# Shaping a nanobody against a Clostridium helix-turn-helix regulator

The target, a helix-turn-helix transcriptional regulator from Clostridium (possibly one domain of it): MKVSLKAARVNANLTRKEVVKHLGFSIDTLKAIENGKRDVRVVELDKLCDLYNCTMDDIFLSSKLANSEKSAGGK

The starting binder, a 125-residue nanobody: QVQLQESGGGLVQAGGSLRLSCAASGHTRRIHGIGWFRQAPGKEREFVGAINFILDTTSYADSVKDRFTISRDNAKNTVYLEMNNLKPEDTAVYYCAAGTRNIRDYGNEGAYDYWGQGTQVTVSS

Backbone model:
């Protein structure tokens, strides 16, 4: 069963602030990725999944998975 | 799977020191934190202290603060509980427990997914 990135973070019991401090993302970047306003890059998704103890296959993305410069998902 | 094994328990005189070890095996990369709990005969199991691997913090119960220290080695497969100035009331079976989620309420046993079998600590006067 697939879950959103936000759900995976909540399941790992982590706030956005804690995630960004640990991984070095900006909080605005993480918010945008979670809300589907920015496509997540493969390297970013890999780091998030490692932290959340899940795999990329566990994640449902509301936006597209990007290797670079793809448009943000809808809204 | 994660397996936990406590060791280092034994008999020690009041005022003495003892170091317990919690060795983790299996899928240890999934461990986000280790907690120590203890249970004396006829009492509820109580929180002793914890180390959070994500936040790099430690927390202790008031009754052991300043006497007990939690640390881990560079391999991150073993967590230690260093117990100093031991008192008879510290006599208990000591358990380590591992959580695979970030732990916020360190004393909540439900936050820990895996438990060791326990090691006896007896403090004589």
């Amino acid at each position: 069963m697939k879950v959103s990135l936000k759900a995976a973070r909540v399941n790992a019991n982590l706030t956005r602030k804690e995630v960004v401090k640990h991984l070095g993302f900006s909080i605005d970047t993480l918010k945008a990725i979670e809300n589907g306003k920015r496509d997540v890059r493969v390297v970013e998704l890999d780091k998030l999944c490692d932290l959340y103890n899940c795999t990329m296959d566990d994640i449902f993305l509301s936006s597209k998975l990007a290797n670079s410069e793809k448009s943000a998902g809808g809204k | 799977q994660v397996q936990l094994q406590e060791s280092g328990g034994g008999l020690v005189q009041a005022g003495g020191s003892l170091r317990l070890s919690c060795a983790a095996s299996g899928h240890t990369r999934r461990i986000h934190g280790i907690g120590w709990f203890r249970q004396a005969p006829g009492k509820e199991r109580e929180f002793v202290g914890a180390i959070n691997f994500i936040l790099d913090t430690t927390s202790y119960a008031d009754s052991v603060k300043d006497r007990f220290t939690i640390s881990r080695d560079n391999a991150k497969n073993t967590v230690y509980l260093e117990m100093n100035n031991l008192k008879p009331e510290d006599t208990a079976v000591y358990y380590c427990a591992a959580g695979t989620r970030n732990i916020r309420d360190y004393g909540n046993e439900g936050a820990y997914d895996y438990w060791g079998q326990g090691t006896q600590v007896t403090v004589s006067s």

The target site combines helical residues (Asn11, Ala12, Glu18, Lys21, His22, Asp50, Leu51) with loop residues (Asn13, Leu14, Asn53). Numbering is sequential along each chain, not by an antibody scheme. All structures and binding effects here are predicted by computation, not measured in a laboratory.

Initially, the binder's CDR1 loop meets target Asp50, Leu51 and Asn53 through Arg29, His32 and Arg30, respectively. In CDR2, Leu55 rests against target Glu18. CDR3 reaches target Asn11 through Leu14, Glu18 and Asn53 using Thr100, Arg101, Asn102 and Arg104.

Each step makes substitutions in the binder and is compared with the working design, the best so far.

## CDR3 and its neighbours at the target loop

Problem 1. What happens when Arg101 to Gly and Asn102 to Phe are combined in CDR3?

Solution. The variant scores below the working design, with no reliable pose. Arg101 normally hydrogen-bonds to the backbone of target Asn11, and Asn102 to target Ala12, Asn13 and Glu18. Neither replacement has a polar side chain, which may matter on this surface.

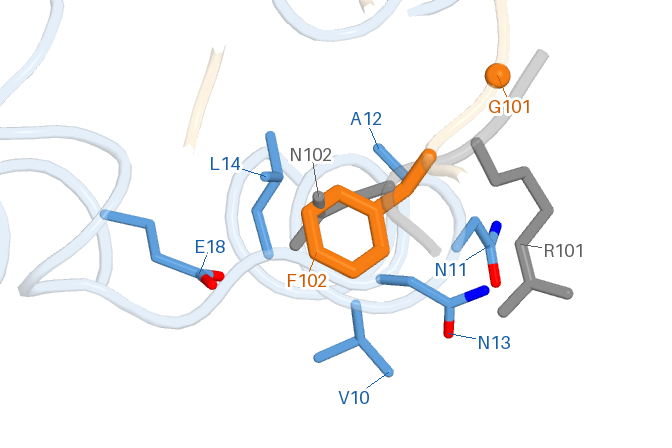
Arg101 to Gly and Asn102 to Phe near target Asn11, Ala12, Asn13 and Glu18, with old side chains gray, new ones orange and target residues blue. The close-ups each come from a single predicted structure, whose polar contacts are dashed; a bond that most other predictions lack is treated as absent in the text.

Problem 2. How does Leu55 to Ile in CDR2 fare alongside Arg101 to His?

Solution. It scores about level, so the working design stays. Ile55 keeps the contact with target Glu18. His101 leans on target Ala12 but loses the bond to Asn11, while binder Ile54 gains contact with target Leu14. Added packing may offset the lost bond.

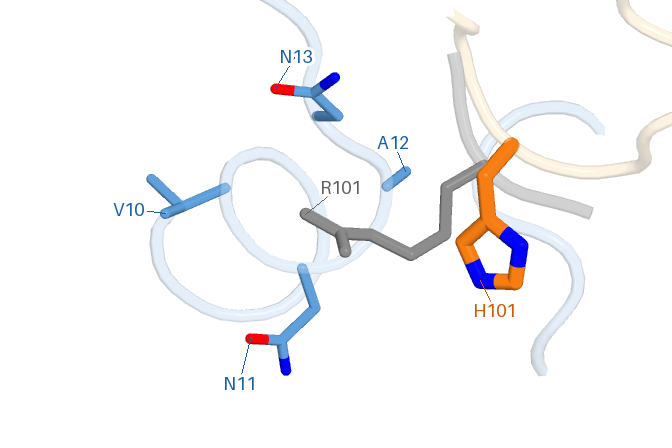
Arg101 to His beside target Asn11, Ala12 and Asn13.

Problem 3. What follows from Arg30 to Lys in CDR1 with Asn102 to Gly?

Solution. The pair scores above the working design and is carried forward. Lys30 preserves the backbone hydrogen bond and packing with target Asn53. Gly102 gives up the side-chain contacts with target Asn13, Leu14 and Glu18, yet its backbone still bonds to Ala12 and Asn13. Binder Ile54 now meets target Glu18. The main chain appears to be what counts at 102.

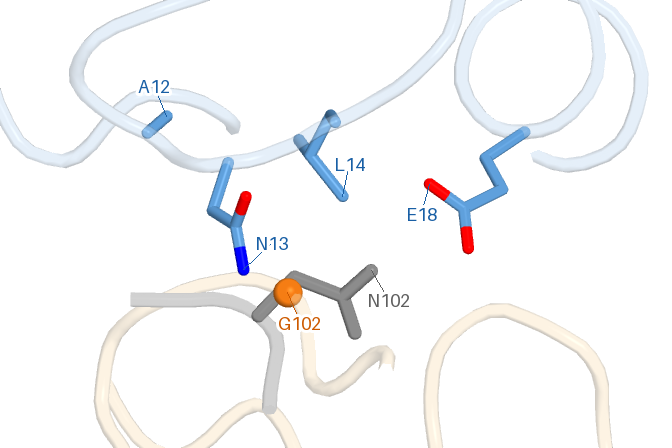
Asn102 to Gly near target Ala12, Asn13, Leu14 and Glu18.

Problem 4. What is the effect of Arg29 to Lys in CDR1 and Arg104 to Ser in CDR3?

Solution. The result scores far below the working design and cannot be placed confidently. Arg29 supplies a salt bridge to target Asp50, and Arg104 bonds to and lies against target Asn13. Lysine keeps the charge with different geometry, and serine has much less reach, but their effects cannot be separated.

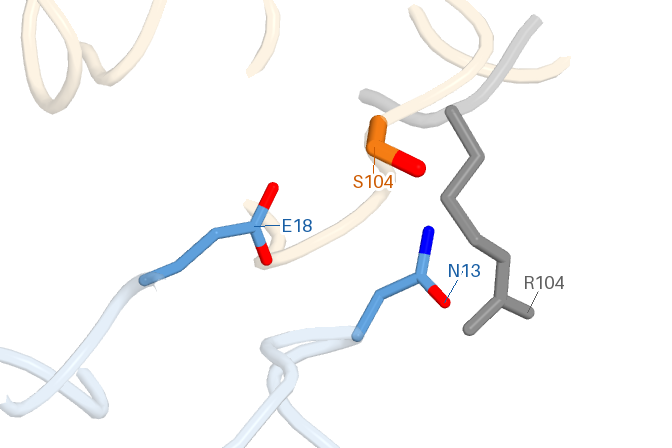
Arg104 to Ser, overlaid on the earlier pose, near target Asn13 and Glu18.

Problem 5. How do Arg101 to Trp and Gly102 to Phe affect the design?

Solution. They score far below the working design, leaving the pose uncertain. The original residues hydrogen-bond along target Asn11, Ala12 and Asn13. Two adjacent aromatic side chains may obstruct that close approach.

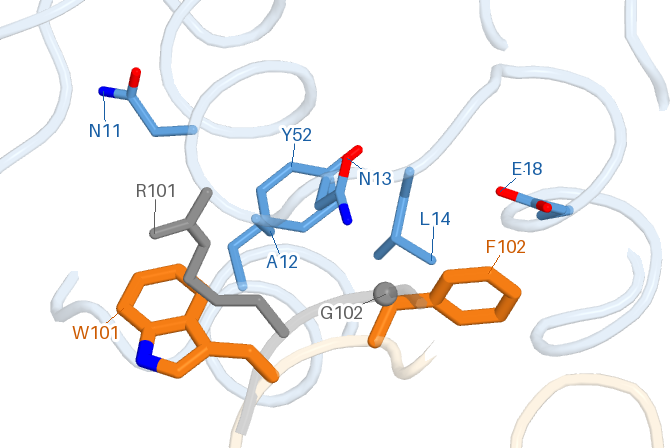
Arg101 to Trp and Gly102 to Phe beside target Asn11 through Leu14.

## Across the three binding loops

Problem 6. Where do Ile34 to Met in CDR1, Phe53 to Trp in CDR2, and Gly102 to Asn and Glu109 to Leu in CDR3 leave the design?

Solution. It scores below the working design, without a dependable pose. Ile34 and Glu109 have no steady target contact, and binder Phe53 only grazes target His22. Asn102 makes Gly102's backbone bonds in the starting design too, so the contacts do not explain the decline.

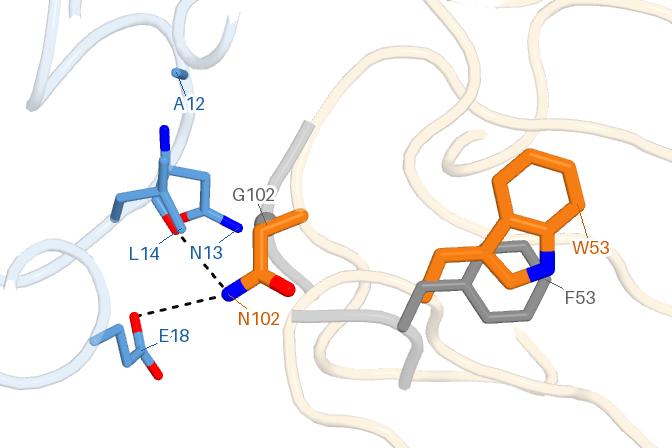
Gly102 to Asn and Phe53 to Trp, with target Ala12, Asn13, Leu14 and Glu18.

Problem 7. What comes of Lys30 to Tyr in CDR1 and Ile54 to Phe in CDR2?

Solution. This variant scores far below the working design, and no convincing pose emerges. Lys30 sits against target Asn53, and Ile54 against target Glu18 and His22. A rigid ring may fit poorly at either spot.

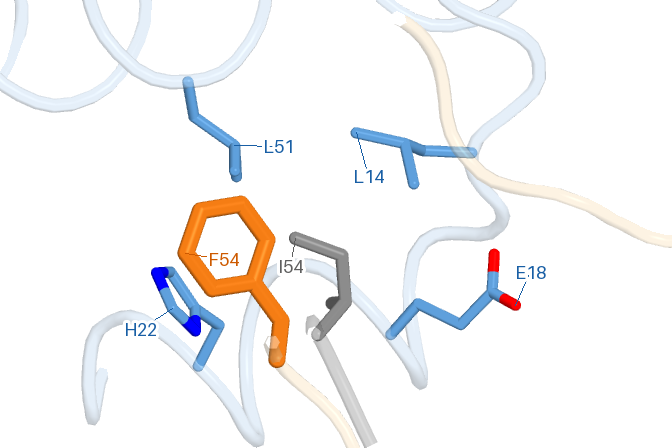
Ile54 to Phe, overlaid on the earlier pose, near target Leu14, Glu18 and His22.

Problem 8. How does Leu55 to Ile perform with Thr100 to Ile in CDR3?

Solution. Together they score above the working design and are kept. Ile55 retains target Glu18 and adds packing and a backbone hydrogen bond with Lys21. Binder Ile54 gains a backbone bond to target His22, although Arg29 loses its salt bridge. Ile100 keeps the backbone bond to target Asn53. CDR2 seems better seated on the helix, but Ile55 brought no net gain in step 2, so it cannot take sole credit.

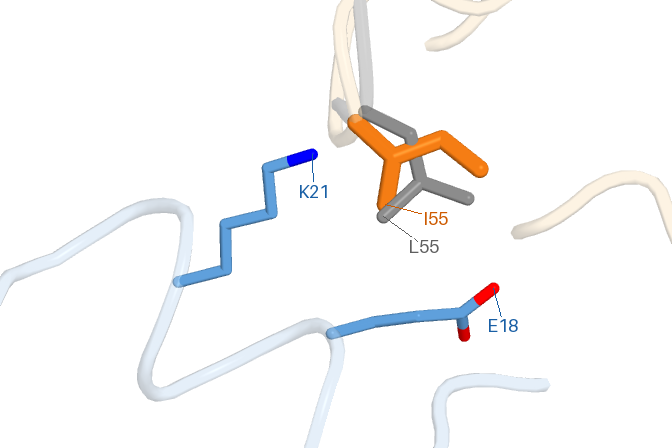
Leu55 to Ile beside target Glu18 and Lys21.

Problem 9. What do Ile100 to Val and Arg101 to Tyr do?

Solution. They score below the working design. Val100 still bonds through its backbone to target Asn53. Tyr101 retains contact with target Ala12 but loses the hydrogen bond to the Asn11 backbone. That loss may contribute, although His101 shows it can be absorbed in another setting.

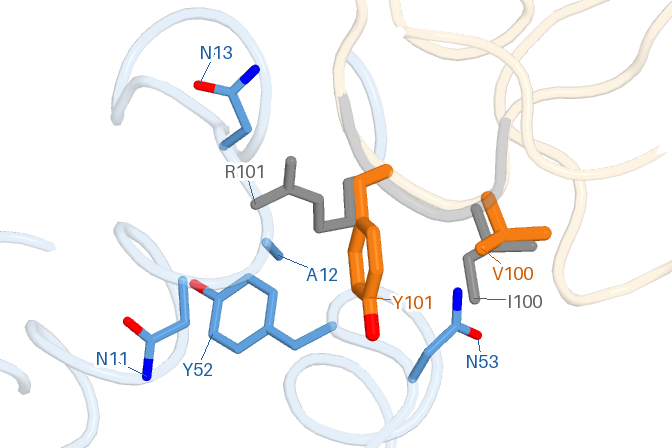
Ile100 to Val and Arg101 to Tyr near target Asn11, Ala12 and Asn53.

Problem 10. What is the outcome of Arg101 to Lys with Gly102 to Arg?

Solution. The design scores far below the working one and has no trustworthy pose. Lysine preserves a long, positive side chain near target Asn11. Arginine adds bulk and charge where Gly102 meets target Ala12 and Asn13, making it the likelier, though unproven, cause.

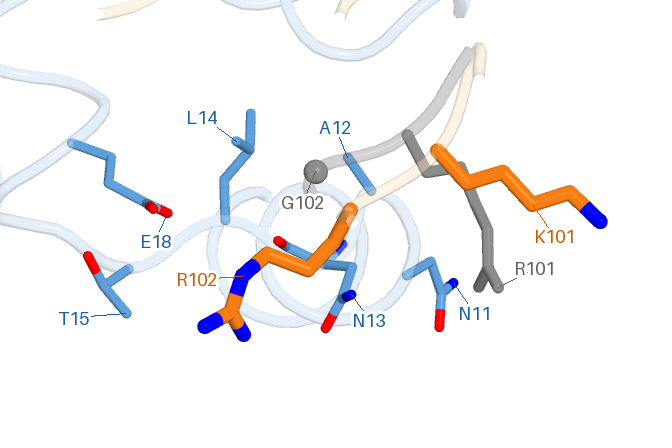
Arg101 to Lys and Gly102 to Arg, overlaid on the earlier pose, beside target Asn11 through Leu14.

## The flanks of CDR3

Problem 11. How does Ile34 to Thr combine with Gly99 to Ala, Arg104 to Ser and Ala111 to Asn in CDR3?

Solution. The set scores above the working design, and all four are adopted. Ser104 merely brushes target Asn13, giving up arginine's hydrogen bonds there and its salt bridge to Glu18. Asn111 also grazes target Asn13, while Thr34 and Ala99 make no steady contact. Binder Arg29 regains its salt bridge to target Asp50. Loop shape may be responsible, and Ser104, also present in step 4, is evidently tolerable here.

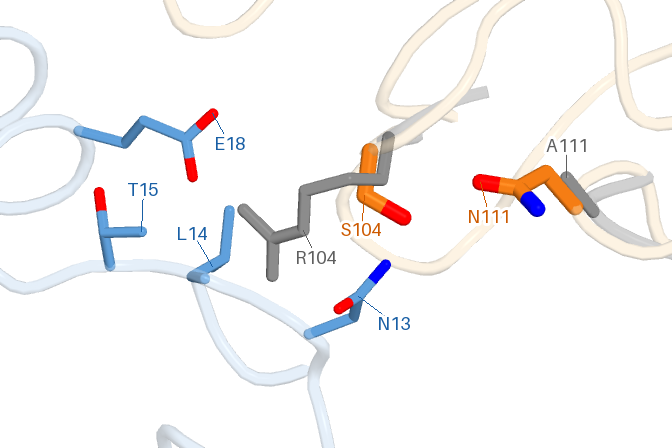
Arg104 to Ser and Ala111 to Asn near target Asn13 and Glu18.

Problem 12. What happens with Asn108 to Asp and Glu109 to Pro, later in CDR3?

Solution. This pair scores far below the working design, with its placement unresolved. Neither original residue steadily touches the target, so contacts offer no explanation. Proline restricts the backbone and might alter this version of the loop.

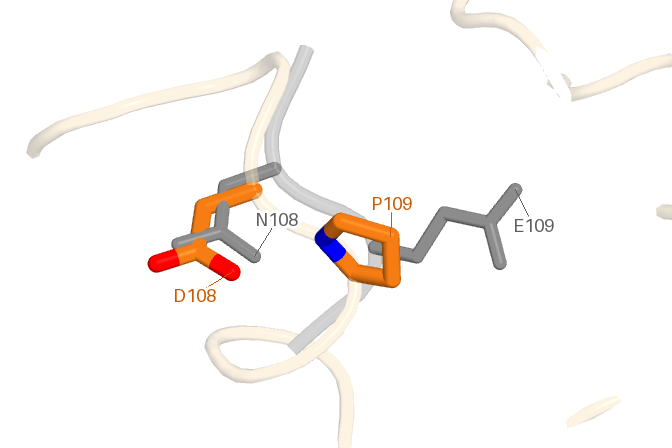
Asn108 to Asp and Glu109 to Pro, with no target residue close enough to draw.

## The helix contact and the centre of CDR3

Problem 13. How do Ile55 to Asp, Gly102 to Phe, Ser104 to Asn and Asn111 to Thr fare together?

Solution. They score far below the working design and yield no reliable pose. Asp55 would put a negative charge where isoleucine rests on target Glu18, and Phe102 would add a ring beside target Ala12 and Asn13. Either could hurt. Positions 104 and 111 have only glancing contact with target Asn13 to lose.

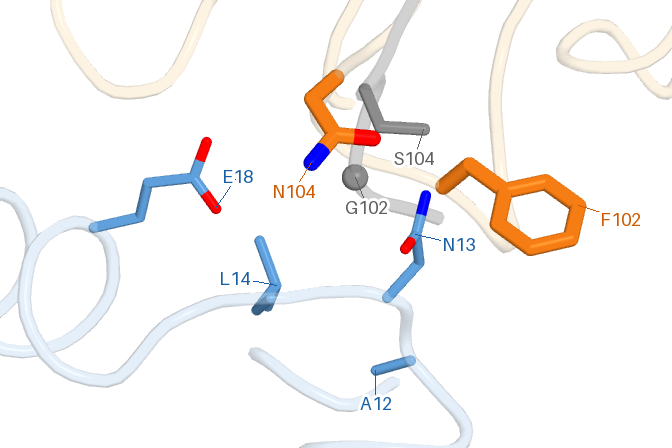
Gly102 to Phe and Ser104 to Asn, overlaid on the earlier pose, near target Ala12, Asn13 and Glu18.

Problem 14. What results from Ile55 to Tyr and Ile100 to Ala?

Solution. The variant scores far below the working design, its pose in doubt. Tyrosine may be too large for Ile55's place against target Glu18 and Lys21. Alanine could still offer a backbone bond to target Asn53, but may support the loop less well than a branched residue.

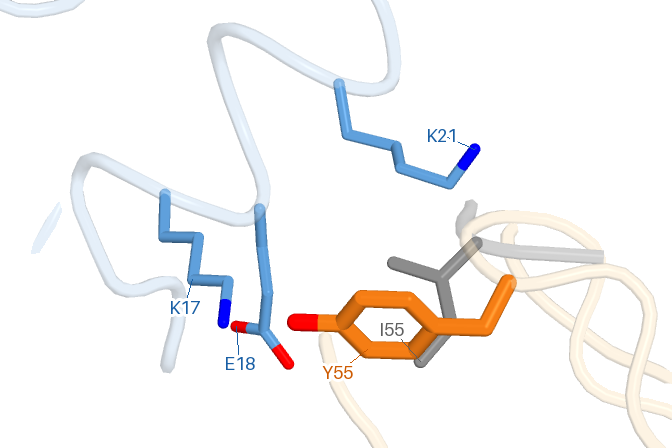
Ile55 to Tyr beside target Lys17, Glu18 and Lys21.

Problem 15. What about Phe53 to Leu with Arg101 to Tyr?

Solution. It scores far below the working design, with no settled pose. Binder Phe53 has little contact beyond a graze of target His22, whereas Arg101 bonds to target Asn11 and rests on Ala12 and Asn13. Tyr101 again looks unhelpful, though Leu53 could also disturb CDR2.

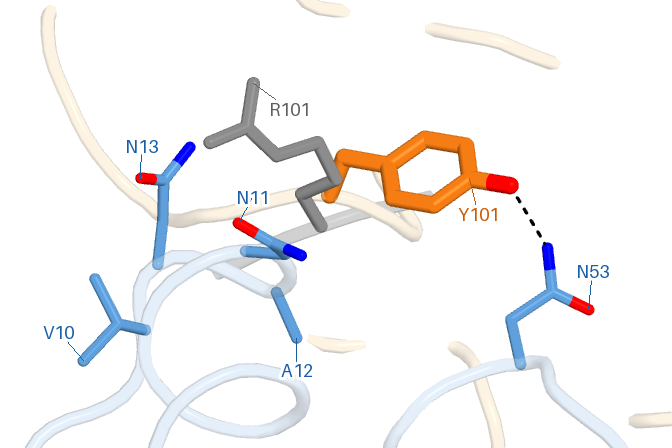
Arg101 to Tyr near target Asn11, Ala12, Asn13 and Asn53.

Problem 16. How does the design respond to Arg101 to Lys, Gly107 to Pro, Asn108 to Asp and Glu109 to Pro?

Solution. This combination scores above the working design and replaces it. Lys101 keeps the bond to the target Asn11 backbone and the packing with Ala12, dropping only Asn13. Positions 107 to 109 still make no steady target contact. Asp108 and Pro109 fared badly in step 12, so their effect depends on Lys101, Pro107 or both. The prolines may together favor a suitable loop shape.

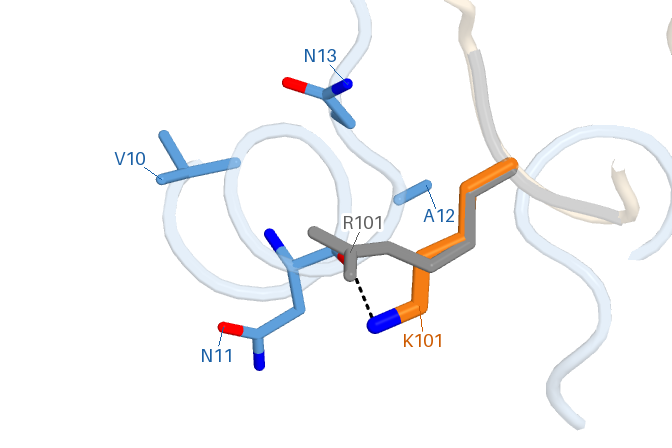
Arg101 to Lys beside target Asn11, Ala12 and Asn13.

Problem 17. What is the effect of Ile100 to Gly and Gly102 to Thr?

Solution. The pair scores far below the working design and cannot be positioned with confidence. Both positions bond through their backbones, 100 to target Asn53 and 102 to target Ala12 and Asn13. Added flexibility at the first or branching at the second could misalign those bonds.

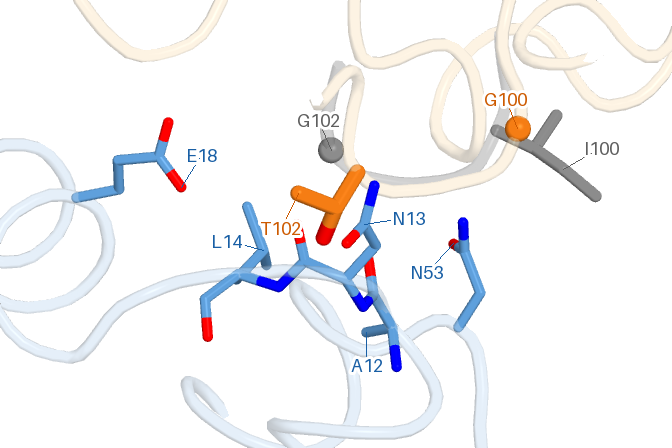
Ile100 to Gly and Gly102 to Thr, overlaid on the earlier pose, near target Ala12, Asn13 and Asn53.

## CDR1 and the surrounding contacts

Problem 18. Where do Arg29 to Leu and Ser104 to Glu lead?

Solution. The design scores far below the working one and lacks a credible pose. Leucine cannot form Arg29's salt bridge to target Asp50, though step 8 advanced without it. Glu104 would replace a light touch on target Asn13 with a negative charge that target Glu18 might repel.

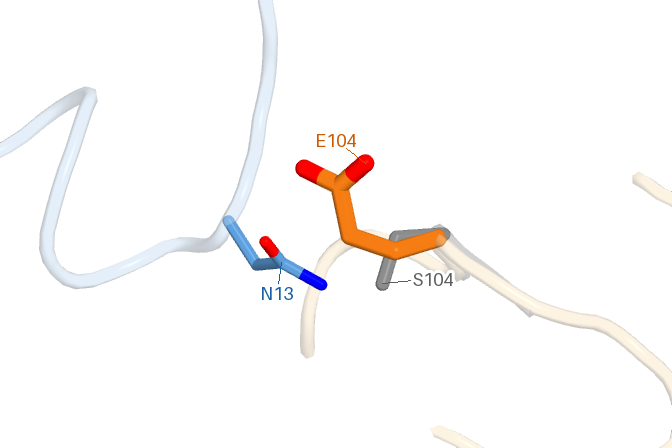
Ser104 to Glu, overlaid on the earlier pose, beside target Asn13.

Problem 19. How do Lys30 to His, Ile54 to Leu, Gly102 to Lys and Ile103 to Arg perform?

Solution. They score far below the working design, and the pose is unreliable. Lys30 engages target Asn53, Ile54 fits against target Leu14, Glu18 and His22, and Gly102 bonds to target Ala12 and Asn13, which Ile103 only skims. With all three loops altered, no single cause stands out.

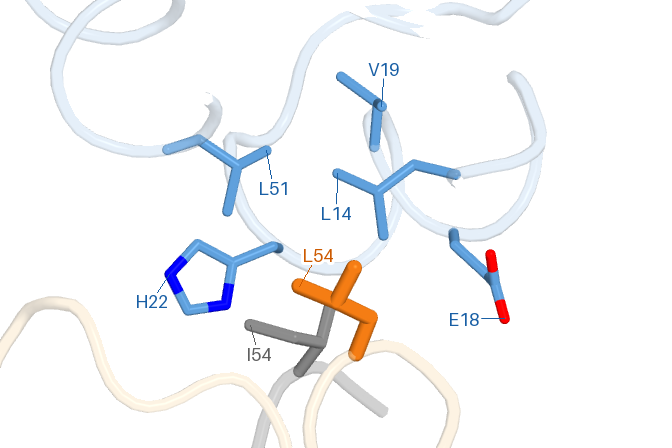
Ile54 to Leu among target Leu14, Glu18, His22 and Leu51.

## What this target wants from a binder

The best design comes from step 16 and carries the substitutions of steps 3, 8, 11 and 16. It scores far above the start, with a moderately confident predicted interface.

Its sequence: QVQLQESGGGLVQAGGSLRLSCAASGHTRKIHGTGWFRQAPGKEREFVGAINFIIDTTSYADSVKDRFTISRDNAKNTVYLEMNNLKPEDTAVYYCAAAIKGISDYPDPGNYDYWGQGTQVTVSS

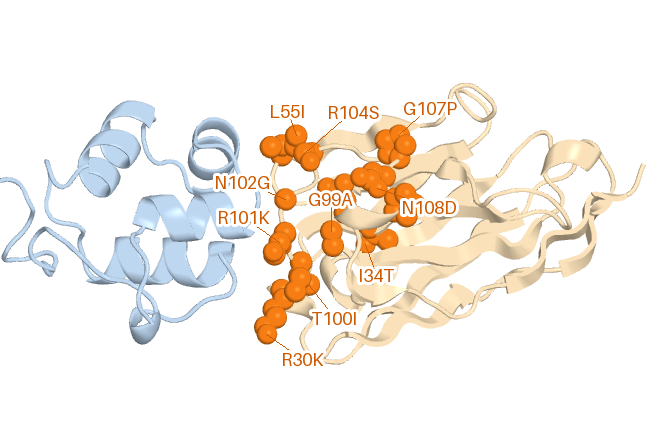
The final complex, with the target pale blue, the binder pale orange and side chains that differ from the start as orange spheres.

The predictions favor a CDR3 that hydrogen-bonds closely along the target, with Ile100 at target Asn53, a long, positive Lys or Arg at 101 for the target Asn11 backbone, and Gly102 at target Ala12 and Asn13. In CDR2, they favor branched aliphatic side chains, with Ile54 against target Leu14, Glu18 and His22, and Ile55 against Glu18 and Lys21. In CDR1, they favor keeping Arg29 for target Asp50 and Lys30 for target Asn53. His32, which bonds to and rests on target Leu51, is never varied.

They disfavor aromatic rings at binder positions 30, 54 and 55, Tyr or Trp at 101, replacing Gly102, trimming 100 to Ala or Gly, and acidic residues at 55 or 104. Every step combines substitutions, so these preferences are inferences, and changes away from the contact surface, such as those at 107 to 109, are best judged as a group.